# Antibody Fv variants against a UbiC transcription regulator-associated domain

The target was a UbiC transcription regulator-associated domain-containing protein from Paenibacillaceae.

Target sequence: MPISKYESKFPPVEVFLTRFFDFESDILIFEQETKIPIPTISKGDIIELFEDDYVVKERKFAFNEDAFFTIYRIEMLDF

Starting Fv, numbered sequentially along each chain: VH: EVQLVQSGAEVKKPGASVKVSCKASGYWFLFFFYHWVRQAPGQGLEWIGYILPEDGRTTYRRKFQGRVTMTADTSTSTVYMELSSLRSEDTAVYYCAREGGFNNDLAYWGQGTLVTVSS VL: DVQVTQSPSSLSASVGDRVTITCRSSQSFYEWFGRNLFSWYLHKPGKAPQLLIYEASKLDSGVPDRFSGSGSGTDFTLTISSLQPEDFATYYCQQRFGGEITFGQGTKVEIK

Here is the predicted structure of the unmutated complex.
Amino acid sequence: MPISKYESKFPPVEVFLTRFFDFESDILIFEQETKIPIPTISKGDIIELFEDDYVVKERKFAFNEDAFFTIYRIEMLDF
Amino acid sequence: EVQLVQSGAEVKKPGASVKVSCKASGYWFLFFFYHWVRQAPGQGLEWIGYILPEDGRTTYRRKFQGRVTMTADTSTSTVYMELSSLRSEDTAVYYCAREGGFNNDLAYWGQGTLVTVSS
Amino acid sequence: DVQVTQSPSSLSASVGDRVTITCRSSQSFYEWFGRNLFSWYLHKPGKAPQLLIYEASKLDSGVPDRFSGSGSGTDFTLTISSLQPEDFATYYCQQRFGGEITFGQGTKVEIK
Repeated sequence: MPISKYESKFPPVEVFLTRFFDFESDILIFEQETKIPIPTISKGDIIELFEDDYVVKERKFAFNEDAFFTIYRIEMLDF
Repeated sequence: EVQLVQSGAEVKKPGASVKVSCKASGYWFLFFFYHWVRQAPGQGLEWIGYILPEDGRTTYRRKFQGRVTMTADTSTSTVYMELSSLRSEDTAVYYCAREGGFNNDLAYWGQGTLVTVSS
Repeated sequence: DVQVTQSPSSLSASVGDRVTITCRSSQSFYEWFGRNLFSWYLHKPGKAPQLLIYEASKLDSGVPDRFSGSGSGTDFTLTISSLQPEDFATYYCQQRFGGEITFGQGTKVEIK
């Protein structure tokens, strides 16, 4: 085994918080805390929440010692 | 545990400005909305507006538009509210509050800051 | 602008009484993304306000179940089933409409 012991200064992140905000009103539509990351969603992608479709307008990530944050700003698609 | 600690009481004259601070504890300062709410003596709660520290976006109640400025300092985890052109009617206890997440309501409150405007 | 009218403005009650407080919004019921963004707060002199009820009927964590909320459309009600000594306070309803928040005028619950 050529690999030396891997060490991290910080413990593994065990909190993954994903938040979805309405782009216009800043109302939190949905959030979910998980123990593992969920797949990321790109700007421009279409997602369904509670039977309505939304386009991802903005995406931001944040990282600290305790958690990984993913924030989406989304806009409902009207037809 | 989220704690919001506000600056101390202020006494101001009409026409001056006041800047109240609200220091947040914890690691999640940037990504939650912080609101300002005031209560004048003998009156109810009055919402002023909010700020998101991450990008500095704000929304103000129309009544305060043009007189209020909210800012955030990420290095100190502190939000500020500055109210200008003070009048005696601005005498109130000013609260900062942080949203609690999914409920979209004000779950965490500072202790309040008394601002007194008198001649 | 949304206006929220709370009644009564004050009431006197004894420990053990059932207390009912109502709020009426000037704007008809609005569900934001499948949720009713209407809340109730308790406020005591010298202390910060405390969230009691969110989404019209859901208890915040740690709030005793003697508190309950109901309502839809423009009319909302907070009920305290059996008033306790610590419940003497001023109660505020709050509606969120879009990005803005409006509080009711408050109801002061006083000891009889």

All structures and binding outcomes described here were predicted by computation, and none was measured in an experiment.

## Heavy F33N

The first variant put asparagine in place of heavy Phe33, a CDR-H1 residue that rested against target Phe21 and Asp26. It was predicted to bind far more weakly than the starting design, which remained the current lead. No reliable binding geometry emerged, but a small polar amide probably could not replace the ring's contact with target Phe21.

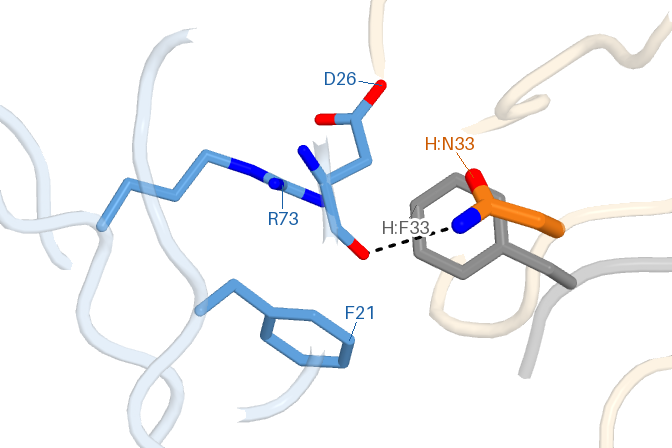
Heavy F33N beside target Phe21, Asp26 and Arg73, with the old side chain in gray, the new one in orange and target residues in blue. The close-ups each come from a single predicted structure, whose polar contacts are dashed; a bond that most other predictions lack is treated as absent in the text.

## Light G98S

Light Gly98 in CDR-L3, which only grazed target Ser25 and Ile27, became serine. Predicted binding was essentially unchanged, and the mutation was not kept. Serine made the same marginal contacts, apparently fitting without adding anything.

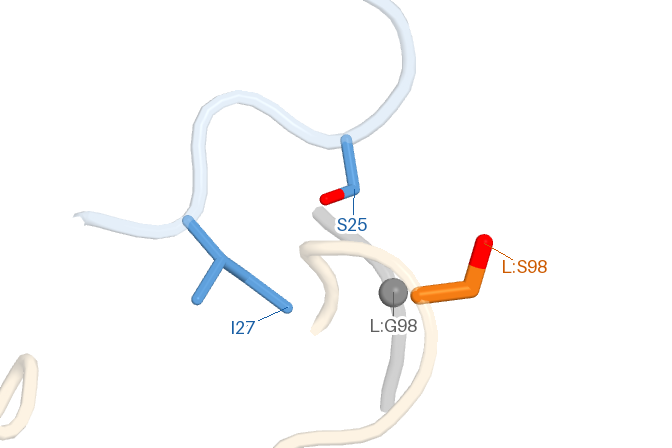
Light G98S with target Ser25 and Ile27.

## Heavy F31W, heavy F33V and light G99E

This variant combined heavy F31W and F33V with light G99E. Heavy Phe31 had touched target Lys60, Ala62, Phe69 and Ile71 and made a backbone hydrogen bond to target Arg19. Heavy Phe33 had met target Phe21 and Asp26, while light Gly99 brushed target Ser25.

The predicted effect was strongly negative, and the variant was dropped. Its complex could not be modelled with confidence. Losing the heavy Phe33 ring again was a plausible cause, although the bulkier tryptophan or the added charge could also have contributed.

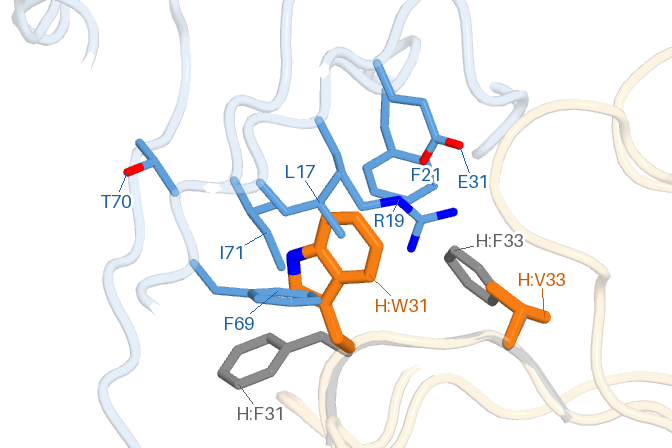
Heavy F31W and F33V laid onto the earlier design's pose, with target residues including Arg19, Phe21, Phe69 and Ile71.

## Light R96F

Phenylalanine replaced light Arg96, which made faint contact from CDR-L3 with target Ser25, Asp26 and Ile27. This was predicted to impair binding severely, so arginine stayed. The variant had no trustworthy pose, and the original contacts did not explain so large a loss. A flexible cation may suit this acidic target loop better than a rigid ring.

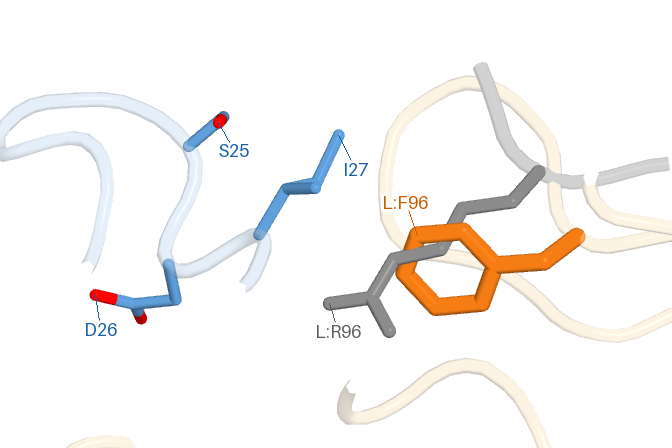
Light R96F near target Ser25, Asp26 and Ile27.

## Heavy F31I

Heavy Phe31, lying against target Lys60, Ala62, Phe69 and Ile71, was changed to isoleucine. The variant was predicted to bind much more tightly and became the current lead.

Isoleucine kept the backbone hydrogen bond to target Arg19 and the contacts with Phe69 and Ile71, while trading target Lys60 and Ala62 for Leu17. Nearby, heavy Trp28 gained target Val15 and Leu17, and heavy Glu54 reached target Ile71. Heavy Asp55 no longer sat near the like charge of target Glu58, though heavy Phe32 lost target Phe69. The smaller, branched side chain probably let CDR-H1 settle more closely onto the hydrophobic face of the target's strands.

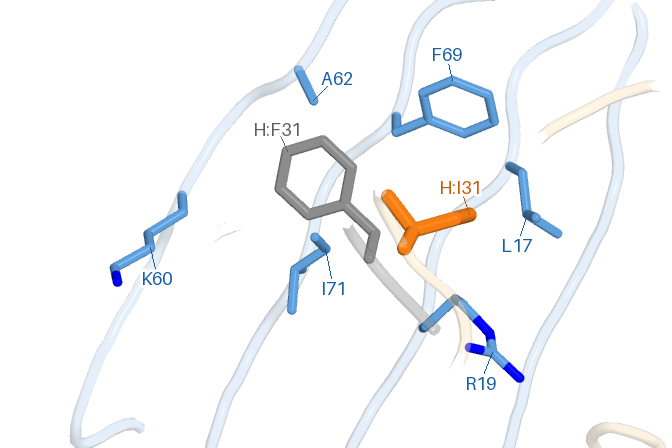
Heavy F31I among target Leu17, Arg19, Lys60, Ala62, Phe69 and Ile71.

## Heavy E54F

In CDR-H2, heavy Glu54 formed a salt bridge with target Lys60 and touched target Ile71. Replacing it with phenylalanine was predicted to stabilize the complex, and the mutation was carried forward.

The new residue spread across target Lys60, Phe61, Ala62, Phe69 and Ile71, with a backbone hydrogen bond to that lysine. Heavy Arg57 gained a hydrogen bond to the target Phe23 backbone, while heavy Phe32 lost target Arg19 and heavy Asp55 again approached target Glu58. Covering this largely nonpolar patch seemed to be worth more than the salt bridge.

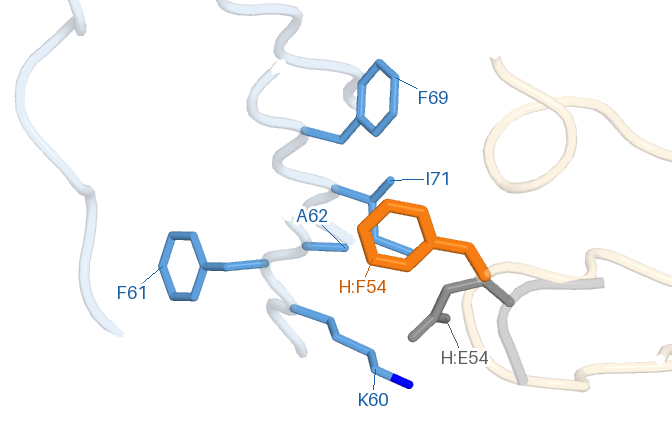
Heavy E54F with target Lys60, Phe61, Ala62, Phe69 and Ile71.

## Heavy D55T, R57L and E99I

Three charged heavy-chain residues were changed together through D55T, R57L and E99I. Heavy Asp55 had paired with target Arg73 while sitting near target Glu58. Heavy Arg57 had bonded to the target Phe23 backbone and leaned on the similarly charged target Arg73, and heavy Glu99 in CDR-H3 had formed a salt bridge with target Arg19.

The combination was predicted to destabilize the complex greatly and was set aside. No dependable structure was obtained. Removing the salt bridges to the target's arginines may have been costly, but the individual effects could not be separated.

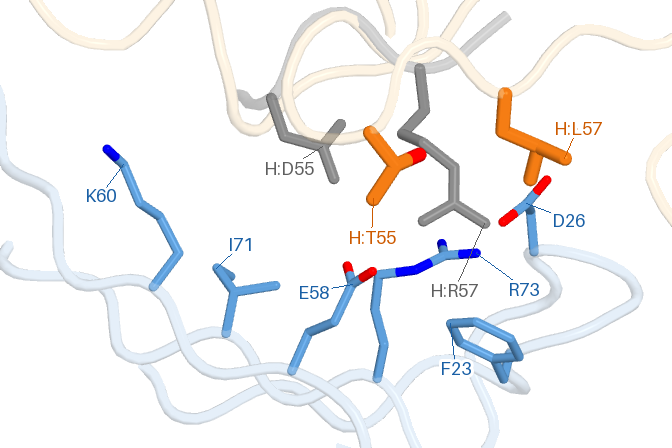
Heavy R57L and D55T near target residues including Phe23, Glu58 and Arg73.

## Heavy G101R

Arginine was introduced at heavy Gly101, a CDR-H3 residue that scarcely reached target Arg19 and Leu28. The predicted effect was positive, making this variant the current lead.

Heavy Arg101 lay along target Glu31, formed salt bridges with it and target Glu33, and made a backbone hydrogen bond to target Arg19. Heavy Trp28 gained a hydrogen bond to target Asp66, and heavy Asn104 regained target Ile27 and the Leu28 backbone. Pairing a long cation with the neighboring glutamates probably outweighed the accompanying loss of the salt bridge between heavy Glu99 and target Arg19.

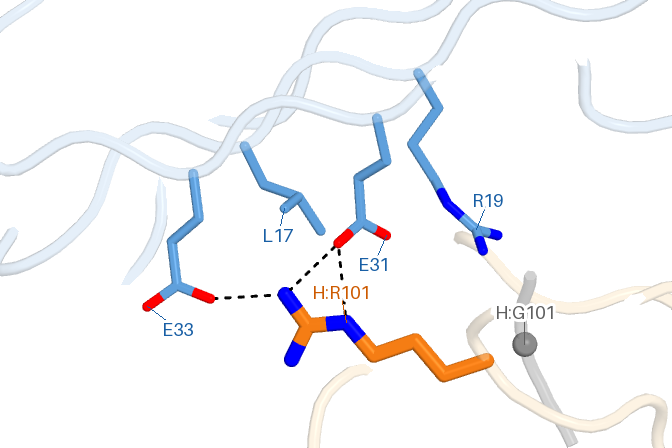
Heavy G101R with target Leu17, Arg19, Glu31 and Glu33.

## Heavy W28I

Heavy Trp28 in CDR-H1 covered target Val15, Leu17, Ala67 and Phe69 and formed hydrogen bonds with target Glu65 and Asp66. With isoleucine there, the Fv was predicted to bind more weakly, so tryptophan was retained.

Isoleucine reached only target Phe69. Heavy Leu30 also lost target Asn64, and heavy Ile31 lost target Leu17. Hydrophobic character alone appeared insufficient where the broad indole had spanned the patch.

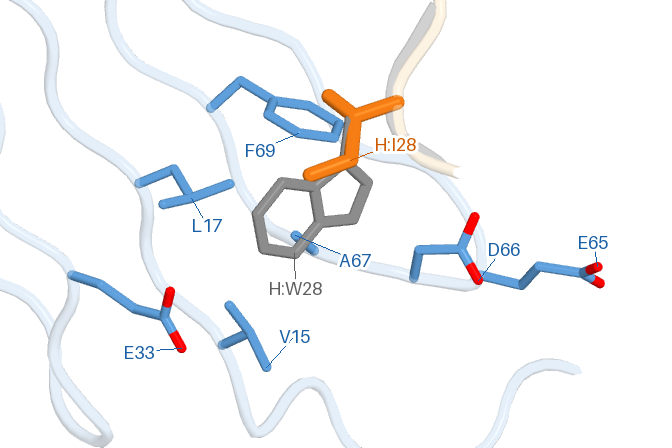
Heavy W28I near target residues including Val15, Leu17, Ala67 and Phe69.

## Heavy R101Q, heavy F102Y and light W32K

Heavy R101Q and F102Y were tested with light W32K. Heavy Arg101 had paired with target Glu31 and Glu33, heavy Phe102 had skimmed target Leu28 and Glu31, and light Trp32 in CDR-L1 had rested on target Ile27. Together the mutations were predicted to impair binding, and none was kept.

Heavy Gln101 still bonded to target Arg19 through its backbone but offered target Glu31 a hydrogen bond in place of the salt bridges. Heavy Tyr102 stayed peripheral. Light Lys32 left target Ile27 for a salt bridge with target Asp22 and contact with Met76. The lost charge pairing in CDR-H3 was a plausible cause, though it was not tested alone.

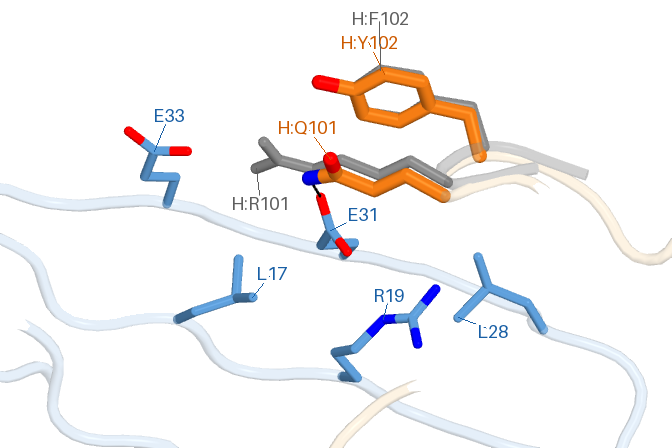
Heavy R101Q and F102Y with target Leu17, Arg19, Leu28, Glu31 and Glu33.

## Heavy L30I

Heavy Leu30, a CDR-H1 residue touching target Asn64, became isoleucine. The predicted effect was neutral, and the current lead stood. Isoleucine contacted target Phe69 instead, apparently an even exchange.

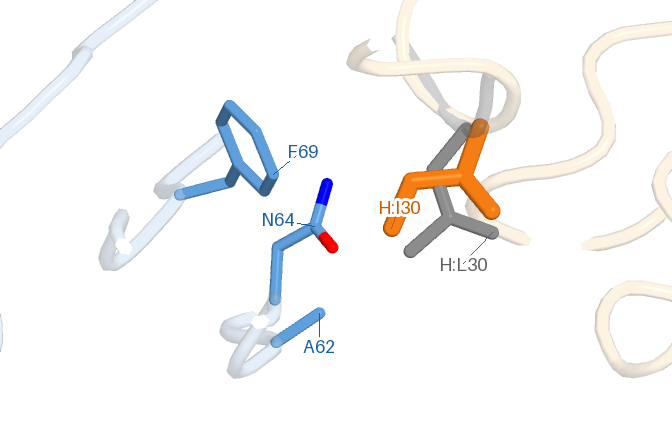
Heavy L30I beside target Ala62, Asn64 and Phe69.

## Heavy L30T, heavy R57K and light G99S

This variant joined heavy L30T and R57K with light G99S. Heavy Leu30 had touched target Asn64, and light Gly99 had just reached target Ser25. In the current lead, heavy Arg57 bonded to the target Phe23 backbone, paired with target Glu58 and lay against target Arg73. The set was predicted to improve binding, and all three mutations were carried forward.

Heavy Thr30 only brushed target Phe69, while light Ser99 made fuller contact with target Ser25. Heavy Lys57 stayed beside target Arg73 without the former hydrogen bond or salt bridge. Heavy Ile31 regained target Ile71, and heavy Trp28 lost its hydrogen bond to target Asp66. Closer packing may have helped, but these mixed changes did not clearly explain the gain or single out one mutation.

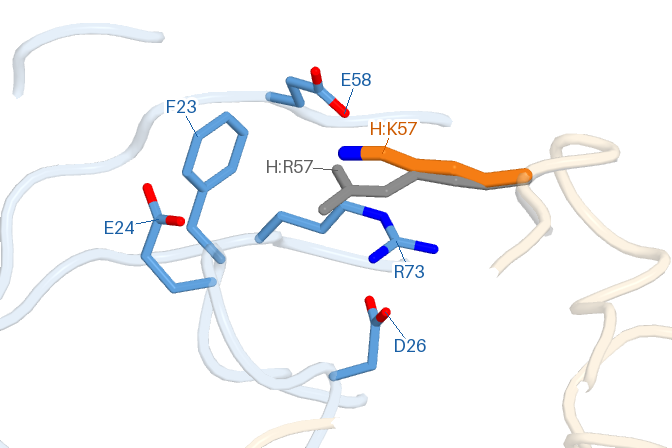
Heavy R57K with target Phe23, Glu24, Asp26, Glu58 and Arg73.

## Heavy W28G

Glycine replaced heavy Trp28, which still covered target Val15, Leu17, Ala67 and Phe69. The mutation was predicted to destabilize the complex severely and was rejected.

Glycine made only glancing contact with target Asn64 and Phe69. Heavy Tyr27 moved onto target Ala67 and Phe69, but heavy Phe54 lost target Phe69 and heavy Arg101 lost its bond to target Arg19. The decline from tryptophan through isoleucine to glycine suggested that a large side chain here helped seat the neighboring loops.

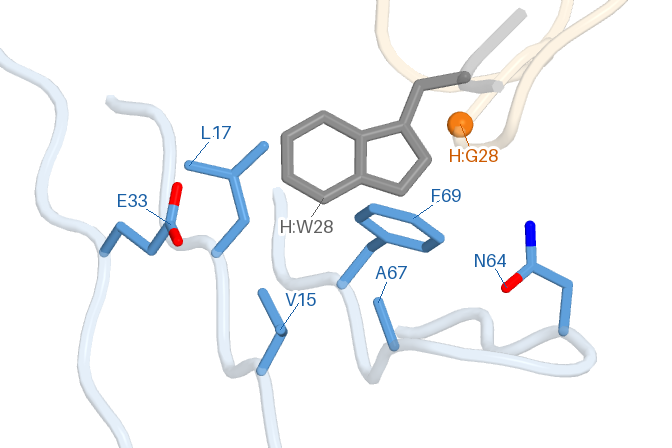
Heavy W28G near target residues including Val15, Leu17, Asn64, Ala67 and Phe69.

## Light R35K

Light Arg35 in CDR-L1, hydrogen-bonded to the target Leu28 backbone, was changed to lysine. The variant was predicted to bind about as tightly as the current lead and was not adopted. Lysine preserved the bond, suggesting that either donor could serve, although heavy Ile31 lost target Leu17 and heavy Phe32 lost target Arg19.

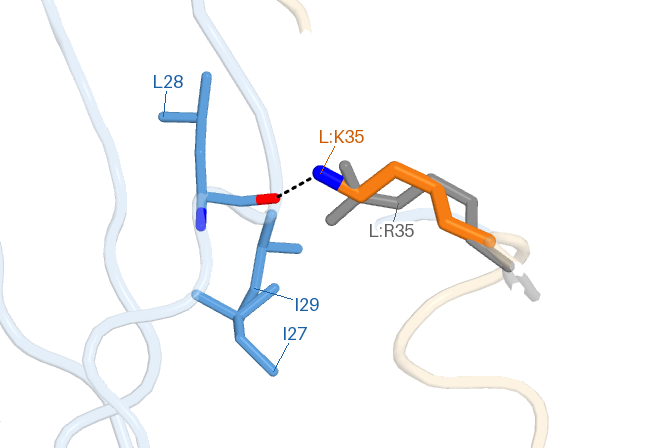
Light R35K with target Ile27, Leu28 and Ile29.

## Heavy Y27L, F54E and R101K

Heavy Y27L, F54E and R101K were made together. Heavy Tyr27 had grazed target Asp66, heavy Phe54 had covered the patch around target Ala62, and heavy Arg101 had paired with target Glu31 and Glu33. The predicted effect was strongly negative, leaving the current lead in place.

Heavy Leu27 remained marginal. Heavy Glu54 kept target Lys60 and Ile71 but lost target Phe61, Ala62 and Phe69. Heavy Lys101 retained the backbone bond to target Arg19 yet formed neither salt bridge. Glutamate had already fared worse than phenylalanine at heavy position 54, so that reversal probably contributed, perhaps compounded by lysine's shorter reach.

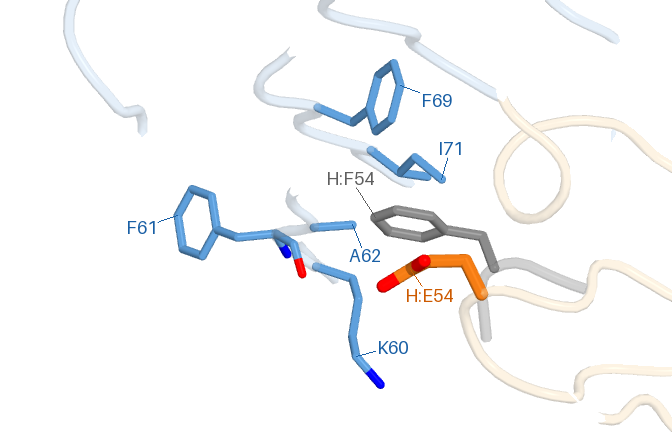
Heavy F54E with target Lys60, Phe61, Ala62, Phe69 and Ile71.

## Heavy L30T, F31I, E54F, R57K and G101R with light G99S

The best design overall carried these six mutations. Its interface was modelled with confidence, and it was predicted to bind far more tightly than the starting Fv.

Final sequence: VH: EVQLVQSGAEVKKPGASVKVSCKASGYWFTIFFYHWVRQAPGQGLEWIGYILPFDGKTTYRRKFQGRVTMTADTSTSTVYMELSSLRSEDTAVYYCAREGRFNNDLAYWGQGTLVTVSS VL: DVQVTQSPSSLSASVGDRVTITCRSSQSFYEWFGRNLFSWYLHKPGKAPQLLIYEASKLDSGVPDRFSGSGSGTDFTLTISSLQPEDFATYYCQQRFGSEITFGQGTKVEIK

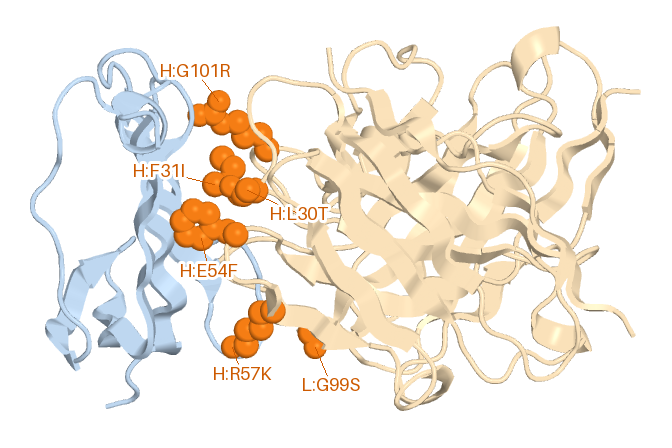
The whole final complex, with the target in pale blue, the binder in pale orange and side chains that differ from the start as orange spheres.

## What this target wants from a binder

The predictions favored well-fitted hydrophobic side chains over the target strands bearing Val15, Leu17, Ala62, Phe69 and Ile71: a broad tryptophan at heavy 28, a compact isoleucine at heavy 31 and a phenylalanine at heavy 54. They also favored an aromatic ring at heavy 33 against target Phe21, arginine at heavy 101 facing target Glu31 and Glu33, and arginine at light 96, which in the final model bonded to the target Ser25 backbone and touched target Ile27. Heavy 30, light 35 and light 98 tolerated modest substitutions.

The predictions argued against shrinking heavy 28 or 33, restoring phenylalanine at heavy 31 or glutamate at heavy 54, and placing phenylalanine at light 96. Less certainly, because the evidence came from combined mutations, they disfavored glutamine or lysine at heavy 101 and removing the charges at heavy 55, 57 and 99 together.